# Mutating a minibinder against ApaG

The target is the Co2+/Mg2+ efflux protein ApaG from Bacteroidota.

Target sequence: MQALTTHGIRIGVESDFRPGQSFPHRSQYLHVYTIHIKNYNEYPVQLISRHWDITEGDGSKKVVDGPGVVGEQPLIEPEGFHSYSSFCVLAFPLGRMSGYYTMIRLDTGEAFNVDIPAFNLVVPDLLN

Starting binder sequence: KKKKKRFLFEIIFIKKGDPSLTISFSEDATKEEAKKTLKKLAKEAEKKGFNKKDASQIFEAVLEFILENN

The predicted pose of the binder on its target:
Amino acid sequence: MQALTTHGIRIGVESDFRPGQSFPHRSQYLHVYTIHIKNYNEYPVQLISRHWDITEGDGSKKVVDGPGVVGEQPLIEPEGFHSYSSFCVLAFPLGRMSGYYTMIRLDTGEAFNVDIPAFNLVVPDLLN
Amino acid sequence: KKKKKRFLFEIIFIKKGDPSLTISFSEDATKEEAKKTLKKLAKEAEKKGFNKKDASQIFEAVLEFILENN
Repeated sequence: MQALTTHGIRIGVESDFRPGQSFPHRSQYLHVYTIHIKNYNEYPVQLISRHWDITEGDGSKKVVDGPGVVGEQPLIEPEGFHSYSSFCVLAFPLGRMSGYYTMIRLDTGEAFNVDIPAFNLVVPDLLN
Repeated sequence: KKKKKRFLFEIIFIKKGDPSLTISFSEDATKEEAKKTLKKLAKEAEKKGFNKKDASQIFEAVLEFILENN
């Protein structure tokens, strides 16, 4: 698991390739990733939006911006945590995701960015 | 008899040469209600230039994954 802490918020990431749910003959490679968020601050925070940079093995780059995560803007209490899984279908057997969440601290309304650790999305059987 | 489950997932589709597509699903539903919603989402994917049948197959696979891990 890759992890980073920014402004007292720890982001952990796990990912896995789903071979039984991928269609290589159509250039579709399904990956699942799970995000773990822990708030170590003494104030509550709310996740407002996400930004993803997604790079594939051909060098192409895509950006995904949007409100919340999985249709939610979770409020995370002091010492609280939030976890969610999401999916990415790549067009190449190798890719990489990185990005950040925008959060607000609810006691002041101040916005800040929380880094998401970069992680690779790989099909394990690339050697042939 | 039919039990509702909370289904929360998001799928980011990357296609060569086109902008990415993000599909989000968040509702309390039975398995059959979730399947109906996914058929509508597959049609939305088609409007964005993705093959409807491929999108539907991936959505069904994601649904099965979620059910197996609950």

All structures and effects on binding described here come from computational prediction, not from measurement.

## Design 1

Mutating E to G at position 10 and D to E at position 18 is predicted to reduce affinity compared with the starting binder, our first reference. In that reference, E10 lies in the first strand, pairs its backbone with target F87, forms a salt bridge with target R50 and rests against target V70. D18, in the following loop, makes a backbone hydrogen bond to target K62. The variant cannot be placed reliably on the target. Glycine removes the charge and favors strands poorly, making it the likelier cause, though the mutations are not tested separately.

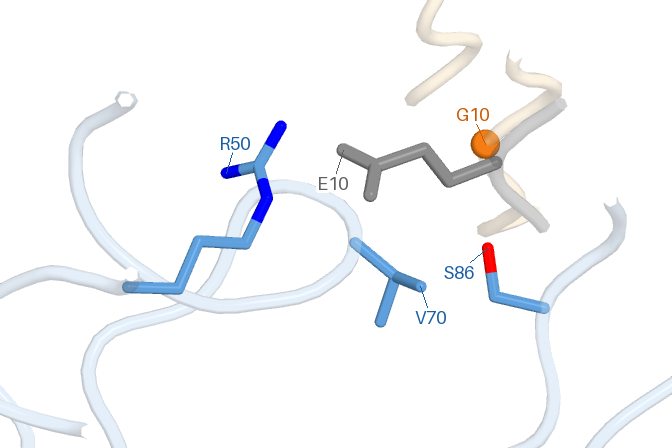
E to G at position 10 beside target R50, V70 and S86, with the old side chain gray, the new residue orange and target residues blue. These views use one predicted model apiece and draw its polar contacts as dashes; some don't hold up in repeat predictions, and the text doesn't count them.

## Design 2

Summary for I to V at position 14 and D to L at position 18: a large predicted improvement. V14, in the first strand, keeps isoleucine's backbone pairing with target V89 and its packing against target I54, E56, K62 and L90. L18 keeps the backbone bond to target K62.

The differences appear elsewhere. Binder S20 and D54 gain hydrogen bonds to target V63 and Q28 respectively, while losses include the salt bridge from binder R6 to target E72. The strand and loop may settle differently, but contacts at the mutated positions do not explain the gain. This design becomes the reference, and both mutations carry forward.

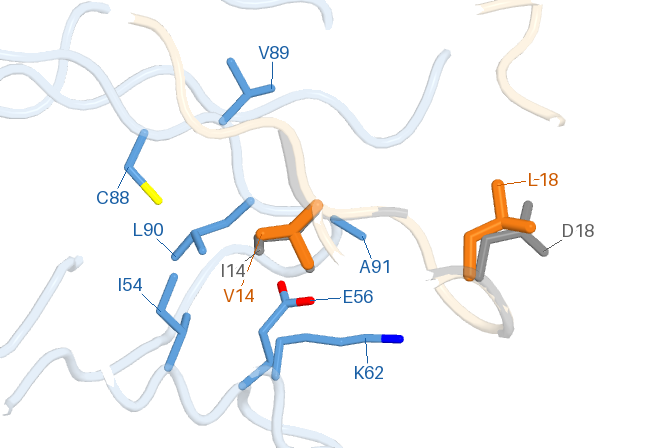
I to V at position 14 and D to L at position 18, with target I54, E56, K62, V89 and L90.

## Design 3

For I to V at position 11 and F to Y at position 50, predicted binding is much lower. Strand residue 11 touches target F87 before and after, and loop residue 50 has no consistent target contact in either form. The newly gained hydrogen bonds of binder S20 and D54 disappear. Altered packing within the binder may be responsible, since the direct contacts offer no explanation.

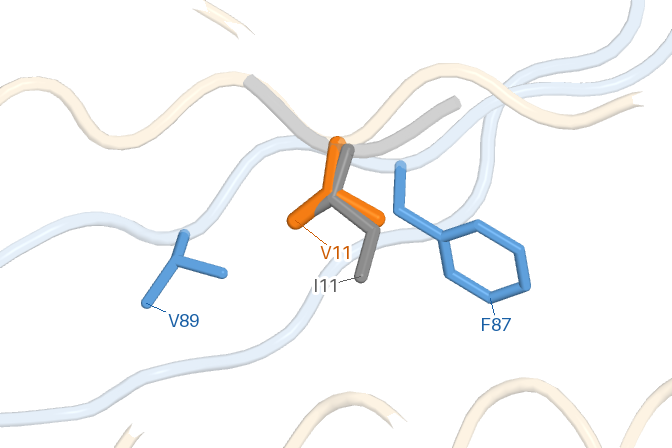
I to V at position 11, near target F87 and V89.

## Design 4

The variant assessed here has P to A at position 19 and F to M at position 65, and its predicted binding is far weaker than that of the reference. Loop residue P19 only grazes target K62, whereas F65, in the second helix, lies against target R18, Q21 and F87. The variant has no dependable bound structure. Flexible methionine may replace the flat ring poorly, and losing proline may also loosen the loop.

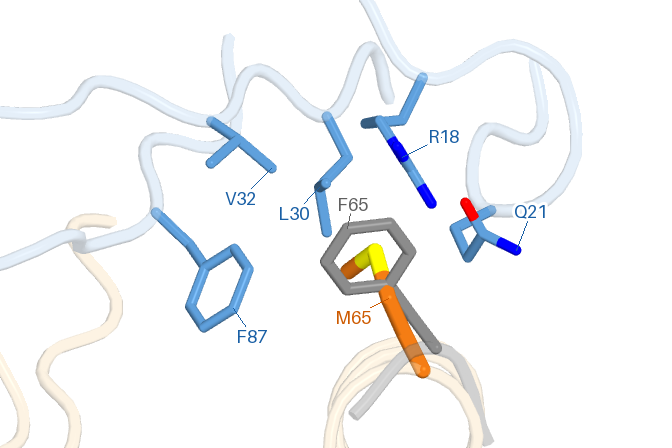
F to M at position 65, among target R18, Q21, V32 and F87.

## Design 5

Carrying I to L at position 12 and F to A at position 65, the binder forms a modelled interaction far weaker than that of the reference. I12 pairs its backbone with target F87 and V89 and sets its side chain against target V64 and C88. No convincing complex emerges for the variant. Leucine lacks the beta branching that suits a strand, and alanine removes the ring at 65, so either could contribute.

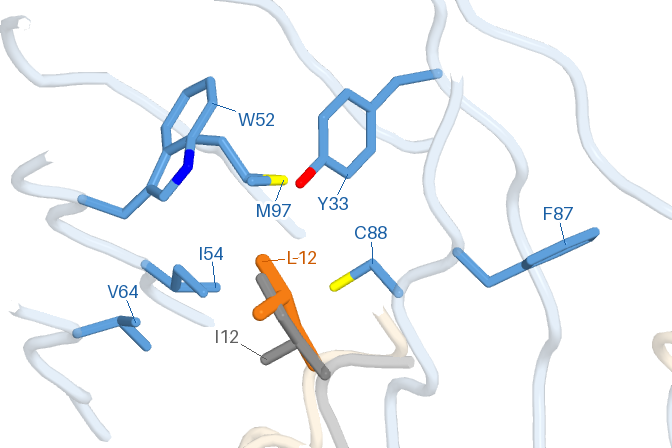
I to L at position 12, with target I54, V64, F87 and C88.

## Design 6

Mutating F to T at position 13 and D to H at position 54 is predicted to reduce affinity sharply. In the reference, strand residue F13 covers target V89, and D54, in the second helix, forms a salt bridge with target R26. The variant's placement is uncertain. Threonine offers less nonpolar surface and histidine lacks the negative charge, and both losses are plausible causes.

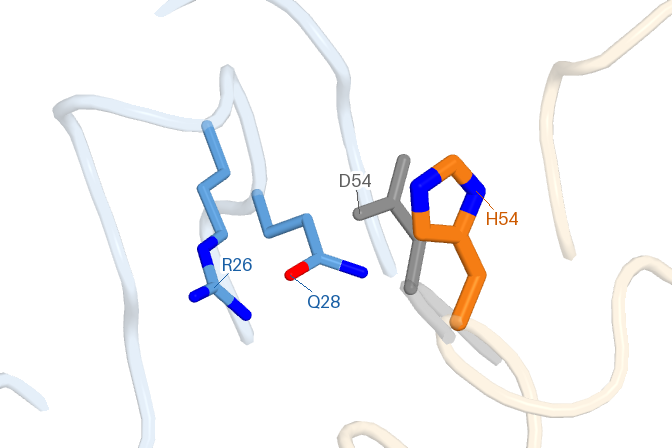
D to H at position 54, beside target R26 and Q28.

## Design 7

Summary for K to F at position 16 and D to N at position 54: a large predicted setback. Loop residue K16 makes only glancing contact with target D58 in the reference, and the variant yields no trustworthy contacts. Asparagine preserves aspartate's shape but cannot form the salt bridge with target R26. This suggests that the charge matters, although an aromatic group in the loop could also be costly.

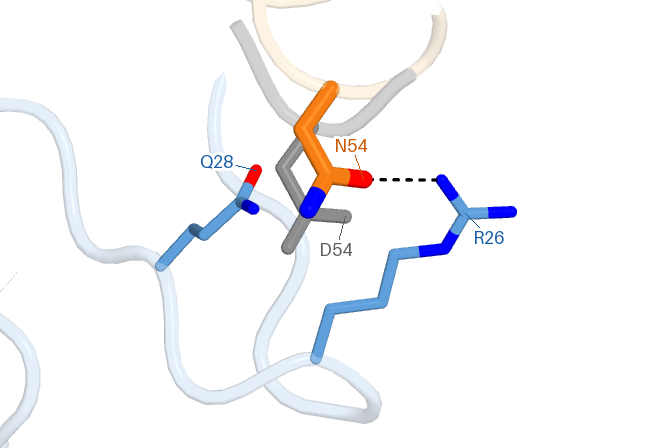
D to N at position 54, beside target R26 and Q28.

## Design 8

For K to Y at position 16 and L to Y at position 18, computed binding is much lower. Neither original side chain does much at the interface, since L18 holds target K62 through its backbone. With no reliable structure for the variant, contacts cannot explain the drop. Two bulky rings may disturb the loop's shape.

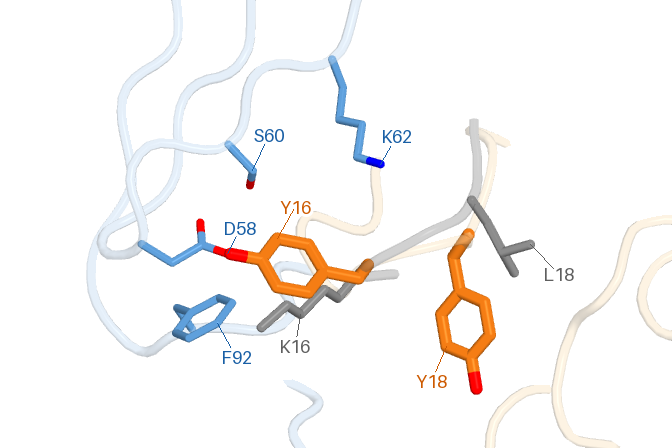
K to Y at position 16 and L to Y at position 18, laid onto the reference pose near target D58, S60, K62 and F92.

## Design 9

Here the variant has E to P at position 10 and L to D at position 18, and its predicted binding is far weaker than that of the reference. It finds no well-defined position on the target. Proline removes the charge that pairs with target R50 and lacks the backbone NH used in strand pairing, here with target F87. Restoring aspartate in the loop may also undo some of the gain of design 2.

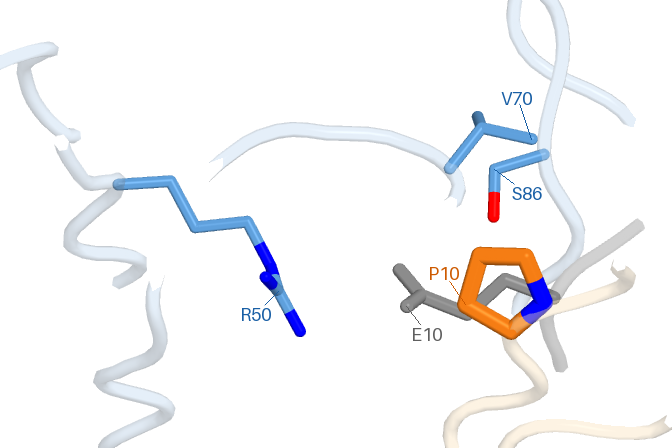
E to P at position 10, with target R50, V70 and S86.

## Design 10

Carrying K to R at position 15 and F to Y at position 65, the binder forms a predicted interaction far stronger than that of the reference. Loop residue K15 offers only a backbone hydrogen bond to target K62. R15 keeps it, rests against target A91 and hydrogen bonds to the backbone of target R26, S27 and L90. Arginine's broad guanidinium group donates in several directions, which suits a cluster of backbone carbonyls.

Y65 retains the ring's contacts with target R18, Q21 and F87 and adds target V32. A little packing is lost at binder positions 14, 54 and 58. The arginine network is the more conspicuous change, but the credit cannot be divided. Both mutations carry forward in the new reference.

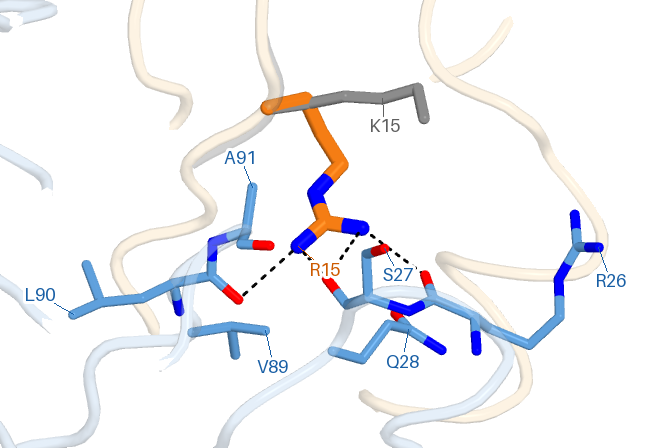
K to R at position 15, with target R26, S27, L90 and A91.

## Design 11

Mutating F to Q at position 13 and R to V at position 15 is predicted to reduce affinity greatly compared with the new reference. No bound arrangement is predicted with confidence. Valine cannot reproduce arginine's side-chain hydrogen bonds, and glutamine puts a polar group where F13 meets target V89. Both probably weaken this stretch of the interface.

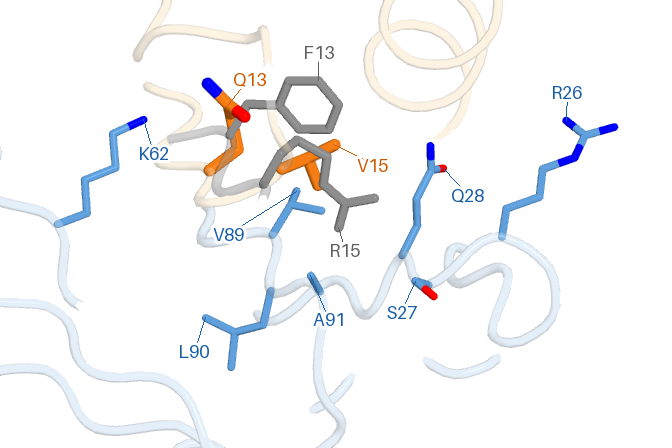
R to V at position 15 and F to Q at position 13, with target R26, S27, V89 and L90.

## Design 12

Summary for K to P at position 16 and I to Q at position 58: a roughly neutral change in predicted binding. P16 settles against target A91, which lysine only brushes. In the second helix, I58 contacts target F23, Q28 and V89. Q58 still packs against target F23 and V89, and hydrogen bonds to target Q28 and the backbone of target Q21. Binder Q57, however, loses its bond to target Q28. Gains and costs appear to balance, and neither mutation is kept.

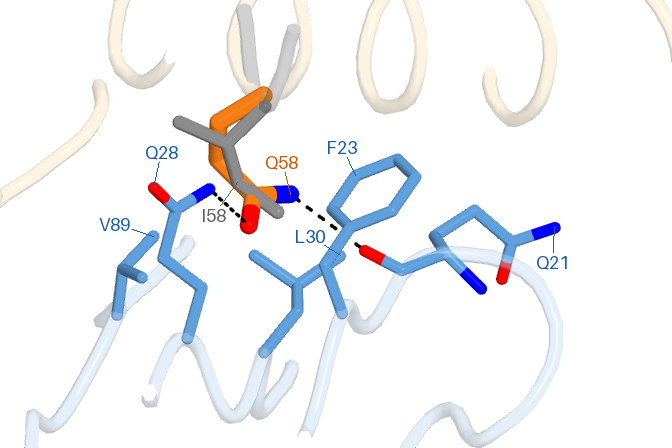
I to Q at position 58, among target Q21, F23, Q28 and V89.

## Design 13

For T to V at position 22 and D to G at position 54, predicted binding is much lower. V22, in the second strand, packs against target V64, which threonine hardly reaches. G54 loses the salt bridge to target R26 and the backbone bond to target Q28. Binder R15 also loses its bonds to target R26, S27 and L90, suggesting that D54 helps position the target loop for the arginine. Every replacement of D54 accompanies a large drop, though always alongside a second mutation.

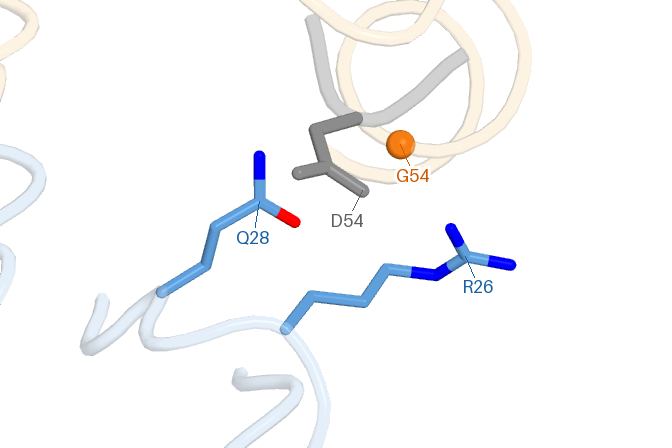
D to G at position 54, beside target R26 and Q28.

## Design 14

The variant under assessment has R to N at position 15 and S to V at position 20, and its computed binding is far weaker than that of the reference. N15 keeps only the backbone bond to target K62, presumably being too short to reach arginine's other partners. In the same loop, V20 trades serine's hydrogen bond to the backbone of target V63 for packing against target K62 and V64. The added nonpolar contact apparently fails to repay the lost hydrogen bonds.

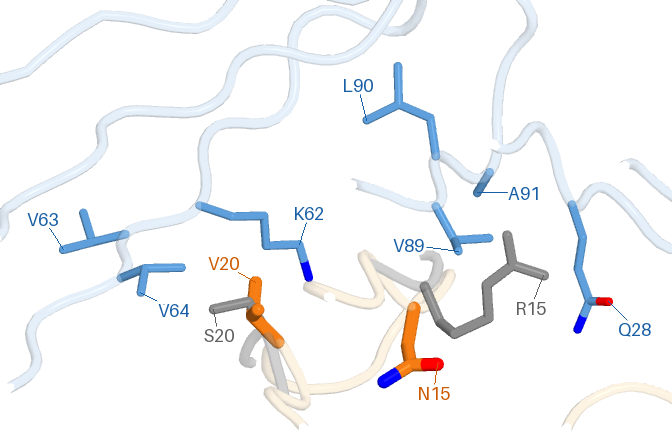
R to N at position 15 and S to V at position 20, with target K62, V63, V64, L90 and A91.

## Design 15

Carrying L to T at position 18 and N to L at position 51, the binder forms a modelled interaction far weaker than that of the reference. L18 bonds to target K62 through its backbone, and loop residue N51 scarcely meets target R26. The variant cannot be positioned reliably, and these sparse contacts do not explain why. Changed loop conformations are one possibility.

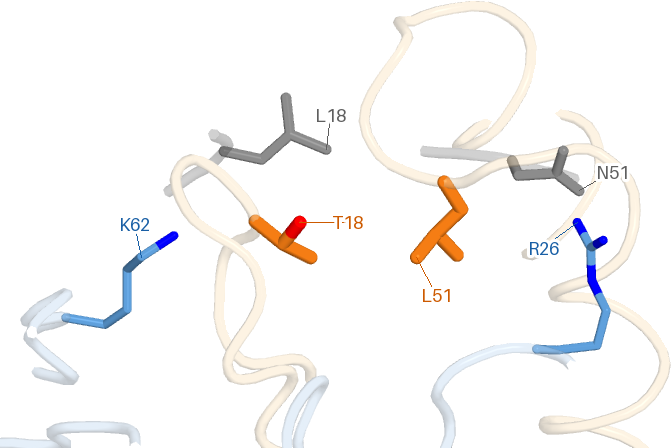
L to T at position 18 and N to L at position 51, laid onto the reference pose near target R26 and K62.

## Design 16

Mutating I to Y at position 12 and L to Y at position 18 is predicted to reduce affinity severely. In the reference, I12 fits against target I54, V64 and C88, and no credible complex is found for the variant. Tyrosine may be too large for this nonpolar site. Y18 also appears in design 8, so the loop mutation may share the blame.

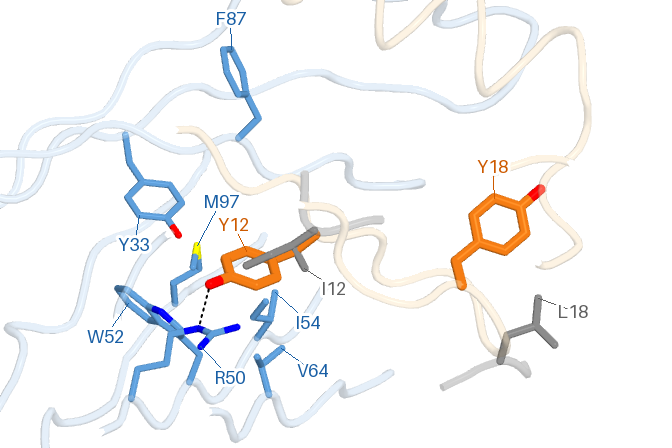
I to Y at position 12 and L to Y at position 18, with target W52, I54, V64 and F87.

## What the predictions favor

The best binder is design 10, predicted to bind far more strongly than the start and with a confidently modelled interface. It carries I to V at position 14, K to R at position 15, D to L at position 18 and F to Y at position 65.

Final sequence: KKKKKRFLFEIIFVRKGLPSLTISFSEDATKEEAKKTLKKLAKEAEKKGFNKKDASQIFEAVLEYILENN

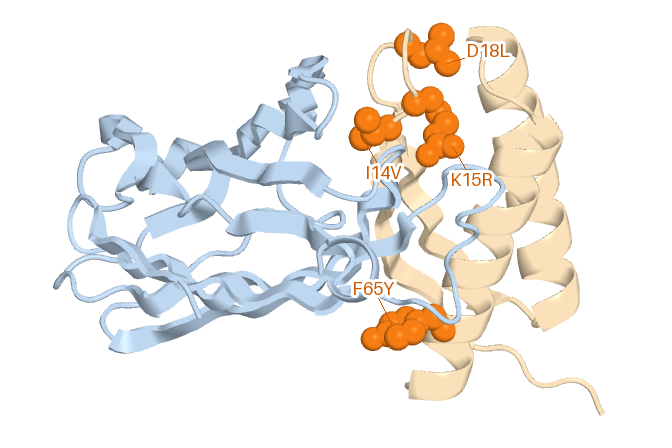
The final complex, with the target pale blue, the binder pale orange and side chains that differ from the start as orange spheres.

Because mutations come in pairs, preferences at single positions remain inferences. The predictions favor a binder strand, positions 10 to 14, paired with the backbone of target F87 and V89. It presents glutamate at 10 to target R50, followed by nonpolar residues: isoleucine at 11 and 12, phenylalanine at 13 and valine at 14. In the next loop, they favor arginine at 15 and serine at 20 for hydrogen bonding to the target backbone, with leucine at 18.

On the second helix, they favor aspartate at 54 opposite target R26 and an aromatic ring at 65 against target R18, V32 and F87. Position 58 appears to accept either isoleucine or glutamine, both of which cover target F23 and V89. The predictions argue against glycine or proline in the paired strand, a bulky ring at 12, aromatics at 16 and 18, a short side chain at 15, and removal of the charge at 54 or the rings at 13 and 65.